The starting design is a 72-residue, lysine-rich minibinder with two helices, and it has no confidently predicted position on its target, a cadherin domain of human Cadherin-23.

Target: DQPSYQEAVFEDVPVGTIILTVTATDADSGNFALIEYSLGDGESKFAINPTTGDIYVLSSLDREKKDHYILTALAKDNPGDVASNRRENSVQVVIQVLDVNDCRPQF

Starting design: GPPPKAPKELQKEVDKIFKNDKKQQKKAIKKLKKAGKATPKAKKKAIMKIAKKNMKKVQKVIQKHQKKAAKG

Folding the sequences together gives this model.
């Protein structure tokens, strides 16, 4: 049972907005607080908080340039600083950018 | 290293879903305009509703590809 994440945001969403949160569970059922998150190439538009799993907007979006992103979030289980004990899992994150231009007066 | 990029098969299927979603969004806005109900708030609400339905389709495609990868 592997989750995937989908979210939609309007292109005028403010920089810094948290748009979704990725949550991984430790398969060993030992220590959920030791998960480190990373995000694949967010194309300078999205980043992830390595502690909380919050994905947020880094820079303004432009639906004309790109109207959706398929990103990969990686969760690392790092229980005790030993690199040989780290375990990794990944999940797909899809973000749709919605057009704000149809929502404003044009005339 | 950085996390791997999504498979090309998945990308193509998702791109197709978003292309159809754009068409549905345009239809919804046109319908609101014809009814005289095309306020900015109503347009945003209609677009978000369609996007949420679209995201369910995307979720199903991702789950299908995940099951195929686990099986193979």

Every structure and binding change described here comes from computational prediction, not from the lab. Each round mutates the best design so far, called the incumbent, and is judged against it.

## Round 1: Q59R

For this binder, Q59R is predicted to help binding greatly. The design now settles into a defined pose, with Arg59 in its second helix lying against Gln6 on a target strand. Arginine's reach and hydrogen-bond donors plausibly suit that polar side chain, although one contact hardly explains so large a change. This variant becomes the incumbent.

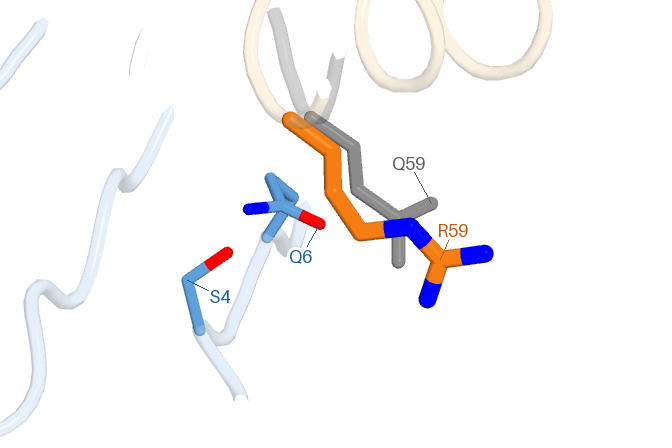
Q59R near target Ser4 and Gln6, with the old side chain in gray, the new one in orange and target residues in blue. The close-ups each come from a single predicted structure, whose polar contacts are dashed; the text follows the consensus of the predictions, so the two can differ.

## Round 2: E9A+K22R

E9A+K22R improves predicted affinity for the target. Both sites lie in the binder's first helix. Position 9 makes no steady contact before or after, and Arg22 packs and forms a salt bridge with target Asp67, just as lysine did. Binder Lys44, Met55 and Val58 even lose some packing. The contacts do not explain the gain, and neither mutation can take sole credit. Both are carried forward.

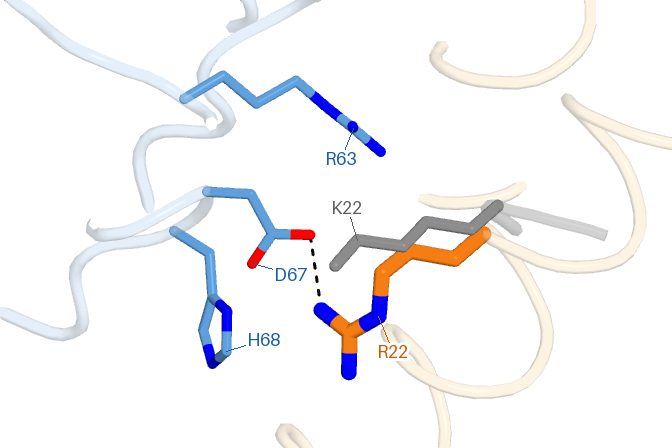
K22R with target Arg63, Asp67 and His68.

## Round 3: R22A+R59S

When introduced into this binder, R22A+R59S severely impairs modelled binding. Ala22 cannot form the salt bridge to target Asp67. Ser59 only grazes target Ser4 and Gln6, where arginine hydrogen-bonded to the backbone of the first and packed against the second. Binder Asn54 also loses its hydrogen bond to target Gln96. Short side chains seem unable to span these gaps, though the cost cannot be divided between the two. The incumbent stays.

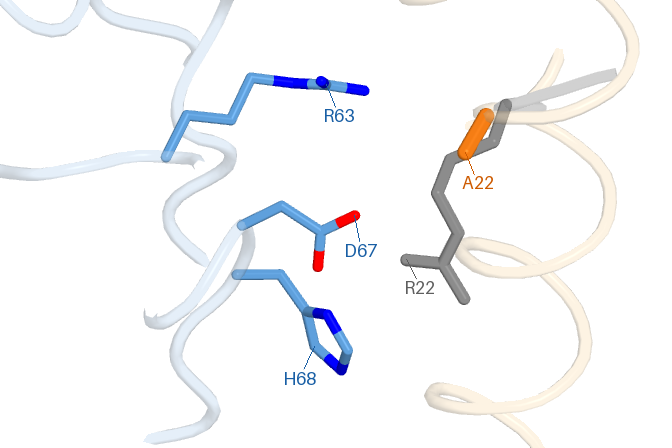
R22A with target Arg63, Asp67 and His68.

## Round 4: P3E+Q66N

P3E+Q66N likely disfavors complex formation, by a wide predicted margin. Pro3, in the binder's N-terminal loop, rested on target Ser38, Leu39, Gly40 and Leu74, whereas glutamate finds no steady partner. In the second helix, the shorter Asn66 barely reaches target Gln2, which glutamine packed against. Binder Arg22 also loses packing on target Asp67. A charged, flexible residue probably suits the leucine-containing patch poorly, but either mutation could be responsible. Neither is kept.

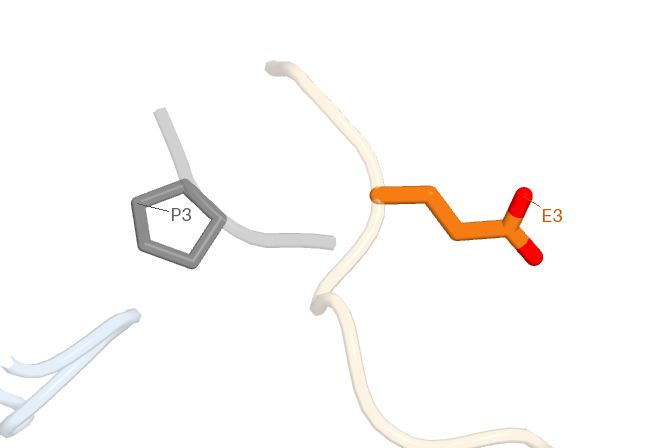
P3E, with the old binder superimposed on the new pose and no target residue near enough to draw.

## Round 5: N54H

For this binder, N54H is expected to hinder binding badly. Asn54, in the second helix, hydrogen-bonded to target Gln96, while histidine makes no steady contact. New packing between binder Met55 and target Glu7 does not compensate. Histidine can form hydrogen bonds too, so the likely problem is geometry: its ring is bulkier than the amide and places its polar atoms differently. Asn54 stays.

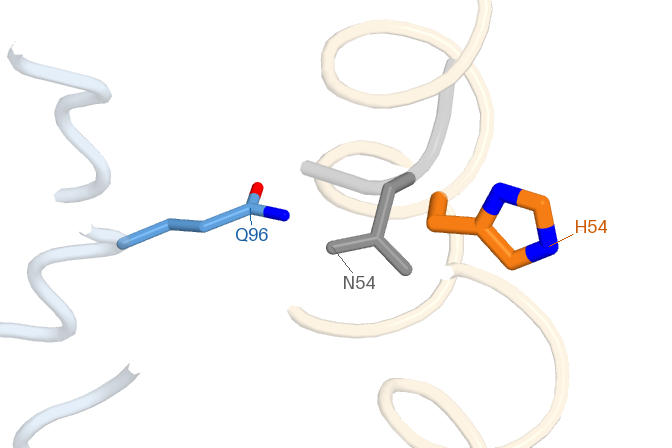
N54H beside target Gln96.

## Round 6: K44R

K44R leaves predicted affinity about as it is. In the second helix, arginine preserves lysine's packing on target Phe10 and adds a salt bridge to target Asp12, while binder Met48 gains contact with target Ala8. An extra salt bridge need not pay off, perhaps because both charges are already well solvated by water. The incumbent keeps Lys44.

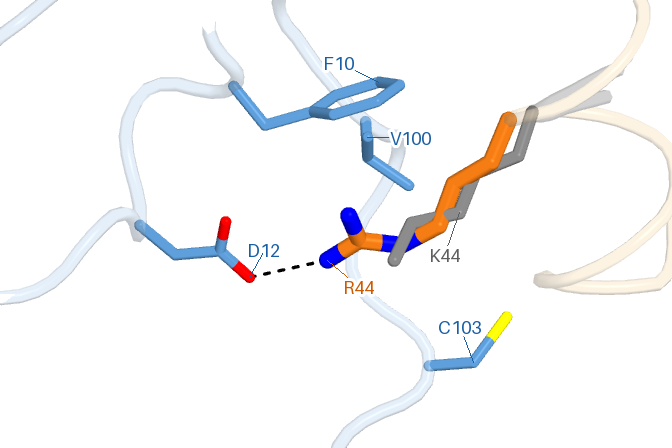
K44R with target Phe10, Asp12, Val100 and Cys103.

## Round 7: F18N+M48L

When introduced into this binder, F18N+M48L sharply impairs predicted binding, and no reliable pose remains. Phe18, in the first helix, lay across target His68, Val94 and Gln96. Met48, in the second, covered target Phe10 and Leu98. Asparagine gives up a broad nonpolar surface, and leucine replaces a flexible chain with a branched one. Either could spoil the fit, and both are discarded.

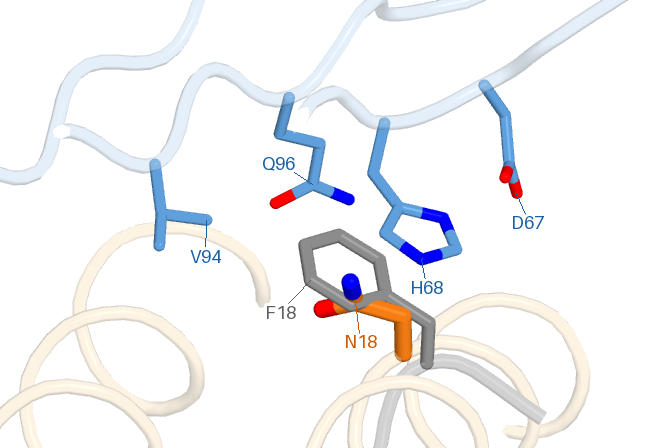
F18N, with the variant superimposed on the earlier pose, near target Asp67, His68, Val94 and Gln96.

## Round 8: K5P

K5P likely leaves complex formation unaffected, according to the prediction. Lys5, in the binder's N-terminal loop, only brushed target Thr72, and proline brushes Thr72 and Asp41. Proline restricts the backbone, but with so little contact here that seems to bring no benefit. The incumbent is unchanged.

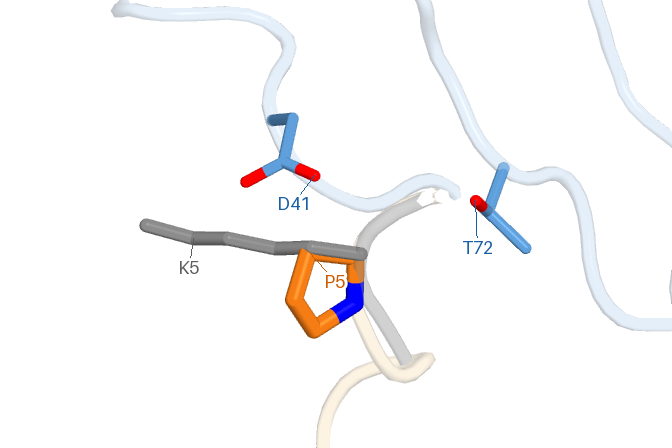
K5P near target Asp41 and Thr72.

## Round 9: F18A

For this binder, F18A is predicted to hinder binding drastically, again leaving no dependable pose. This time the loss of the ring that covered target His68, Val94 and Gln96 is isolated. Alanine is nonpolar and favors helices, so what is missing is probably phenylalanine's size and flat packing surface. Losing that ring could also account for round 7, which leaves the effect of M48L unknown. Phe18 stays.

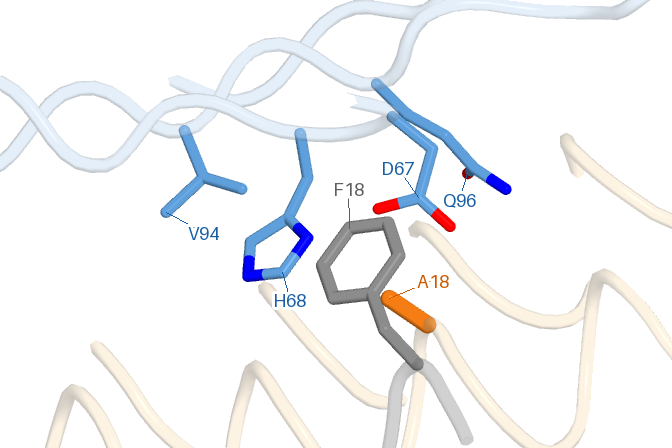
F18A with target Asp67, His68, Val94 and Gln96.

## Round 10: Q25E

Q25E leaves computed affinity essentially level. Gln25, in the first helix, skimmed target Arg63, Gln96 and Leu98, and glutamate now forms a salt bridge with Arg63. However, binder Arg22 abandons target Asp67 to pair with target Glu64 and pack on Arg63. Binder Asp15 gains packing on target His68, while binder Pro3 loses target Ser38. The gains and losses appear to cancel, and the mutation is not adopted.

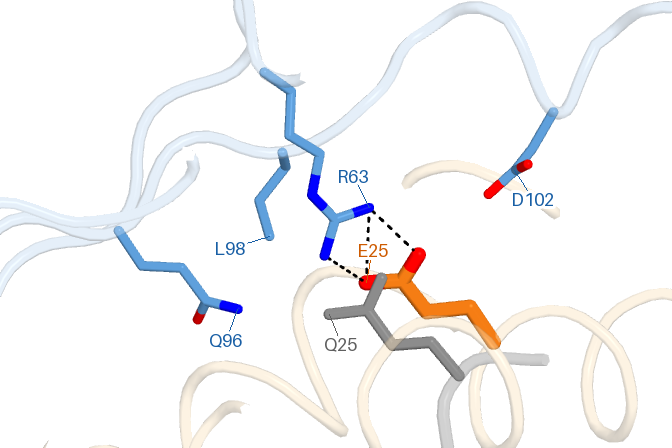
Q25E with target Arg63, Gln96, Leu98 and Asp102.

## Round 11: I47R

When introduced into this binder, I47R improves predicted binding. Ile47, in the second helix, packed on target Leu98. Arginine instead reaches the acidic loop beyond it, lying against target Asp99 and forming a salt bridge with Asp102. Binder Lys43 also pairs with Asp102, and binder Met48 and Val58 pick up target Ala8 and Gln6, respectively, although binder Arg22 loses packing on target Asp67. Matching the loop's negative charge seems worth more than the old hydrophobic contact. This variant is the new incumbent.

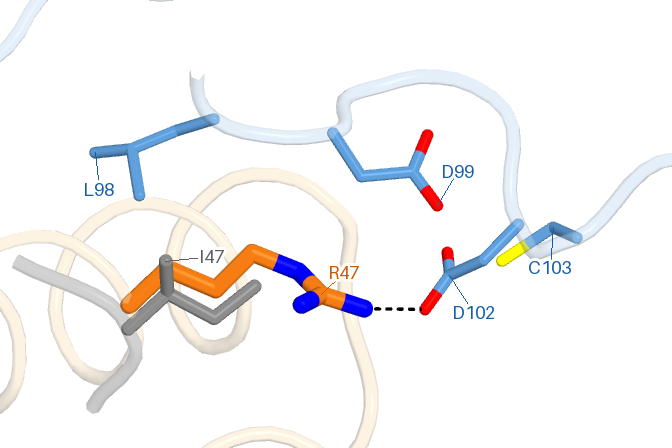
I47R with target Leu98, Asp99, Asp102 and Cys103.

## Round 12: P3N+D15V

P3N+D15V likely disfavors complex formation, with a steep predicted drop. Asn3 keeps none of proline's contacts with target Ser38, Leu39, Gly40, Thr72 and Leu74. In the first helix, Val15 cannot replace aspartate's hydrogen bond to target His68. Binder Pro4 and Met55 gain packing, but binder Asn54, Val58 and Gln66 lose contacts. As in round 4, replacing Pro3 accompanies a large loss, though a second mutation again clouds the cause. Neither is kept.

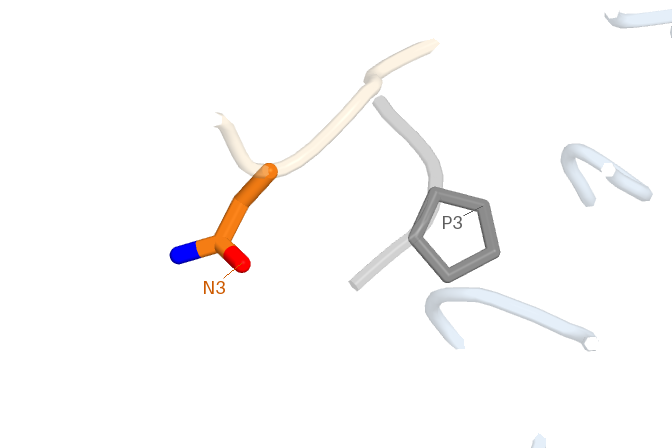
P3N, with the old binder superimposed on the new pose and no target residue within drawing range.

## Round 13: K33R

For this binder, K33R is predicted to be binding-neutral. Lys33, in the first helix, had no steady target partner, and arginine just grazes target Asp102. The charges are complementary, but the contact is apparently too slight to matter. The incumbent stands.

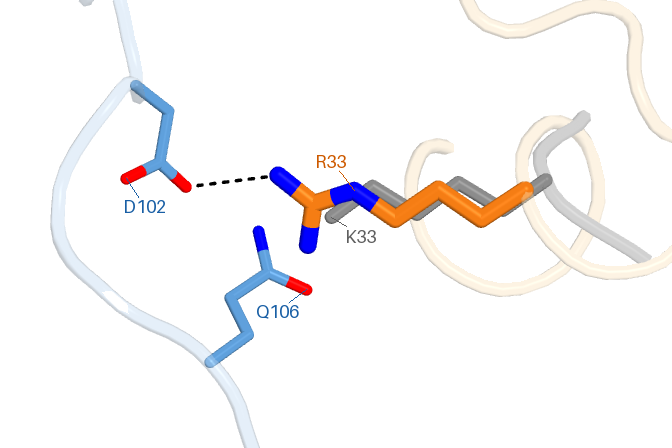
K33R with target Asp102 and Gln106.

## Round 14: Q24E

Q24E leaves modelled affinity much as it was. Neither glutamine nor glutamate at this first-helix position makes steady contact with the target, so the added negative charge probably just meets solvent. The mutation is not carried forward.

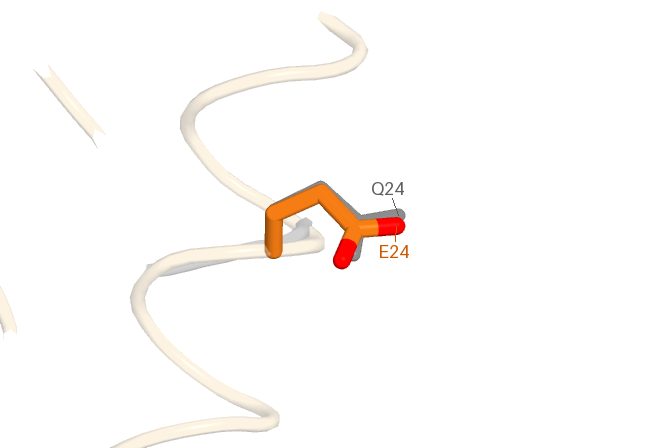
Q24E, with no target residue close enough to show.

## Round 15: G1S+K33R

When introduced into this binder, G1S+K33R has no appreciable effect on predicted binding. Serine at the N-terminus loses glycine's faint contact with target Lys76, and Arg33 again only grazes target Asp102. Since K33R alone was neutral, G1S appears to matter little as well. Both are set aside.

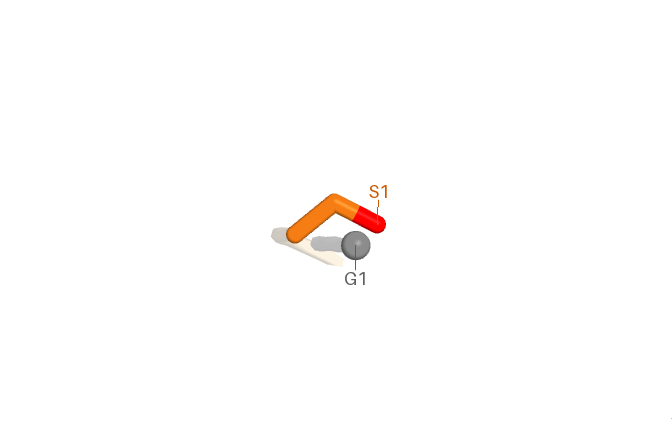
G1S, with no target residue near enough to appear.

## Round 16: K44R

K44R, now tried alongside binder Arg47, likely leaves predicted complex formation unaffected. Lys44 packs on target Phe10 and Val100 in this incumbent. Arginine keeps Phe10 and gives up Val100 while forming the salt bridge to target Asp12. As in round 6, the two long, positive side chains seem interchangeable, and lysine stays.

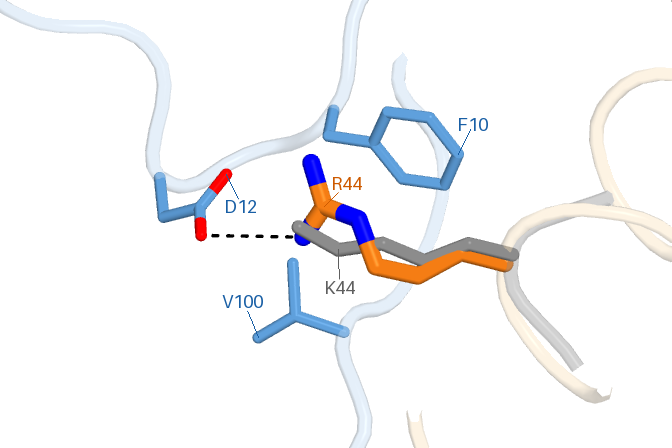
K44R with target Phe10, Asp12 and Val100.

## Round 17: K44Y+M55E

For this binder, K44Y+M55E is expected to hinder binding severely, and the design no longer docks with confidence. Both sites are in the second helix. Tyrosine puts a rigid, uncharged ring where lysine lay along target Phe10 and Val100. Glutamate puts a charge where methionine packed on target Gln6 and Gln96, near the acidic target Glu7. Poor fit or repulsion could be at work, but the effects cannot be separated. The incumbent is retained.

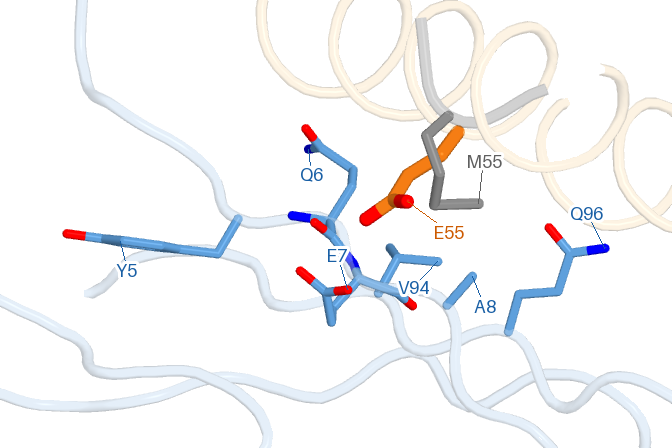
M55E, with the variant superimposed on the earlier pose, near target Tyr5, Gln6, Glu7, Ala8, Val94 and Gln96.

## Round 18: K67A

K67A leaves predicted affinity roughly unchanged. Lys67, late in the second helix, made only glancing contact with target Asp1. Alanine loses it, while binder Met55 gains packing on target Glu7. The lysine seems to contribute little, and the incumbent stays.

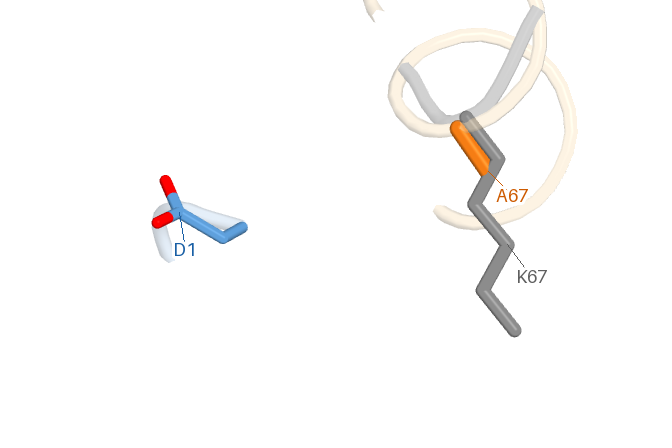
K67A near target Asp1.

## The resulting design

The best design is the incumbent from round 11, carrying E9A+K22R+I47R+Q59R. It has a confidently modelled interface and is predicted to bind far better than the starting design.

Final design: GPPPKAPKALQKEVDKIFKNDRKQQKKAIKKLKKAGKATPKAKKKARMKIAKKNMKKVRKVIQKHQKKAAKG

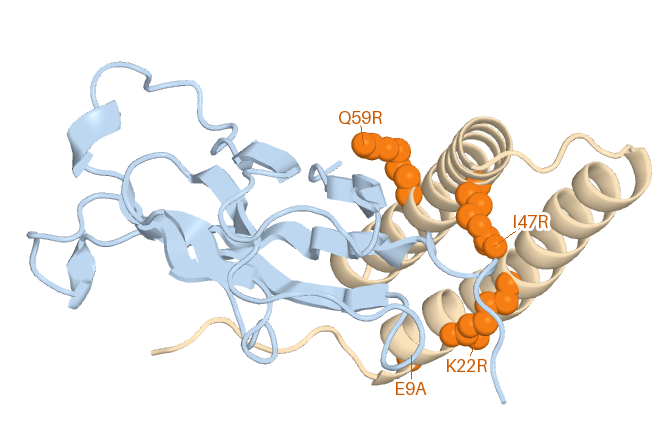
The whole complex, with the target in pale blue, the binder in pale orange and side chains that differ from the start as orange spheres.

## What this target wants

The predictions favor nonpolar packing across the target's strands, supported by well-placed polar groups. Binder position 18 needs a large side chain such as phenylalanine over target His68, Val94 and Gln96, and position 54 favors asparagine's small amide beside target Gln96. Single mutations support both conclusions.

Long, positive side chains are favored at the edges: binder Arg59 at target Gln6, and binder Arg47 at the loop bearing target Asp99 and Asp102. Lysine or arginine serves at binder position 44, against target Phe10, and either can pair with target Asp67 from binder position 22.

Other contacts look worth preserving, though they were changed only in pairs. Binder Pro3 covers the patch around target Leu39 and Leu74, binder Met48 covers target Phe10 and Leu98, and binder Met55 lies on target Gln6 and Gln96. Binder Asp15 hydrogen-bonds to target His68, and binder Gln66 reaches target Gln2.

The predictions argue against shrinking binder Phe18 or putting histidine at 54, and more tentatively against shortening the arginines at 22 and 59 or placing polar residues at 3 and 55. They offer little reward for changing peripheral binder positions 1, 5, 24, 33 and 67, or for adding a salt bridge that merely displaces another contact.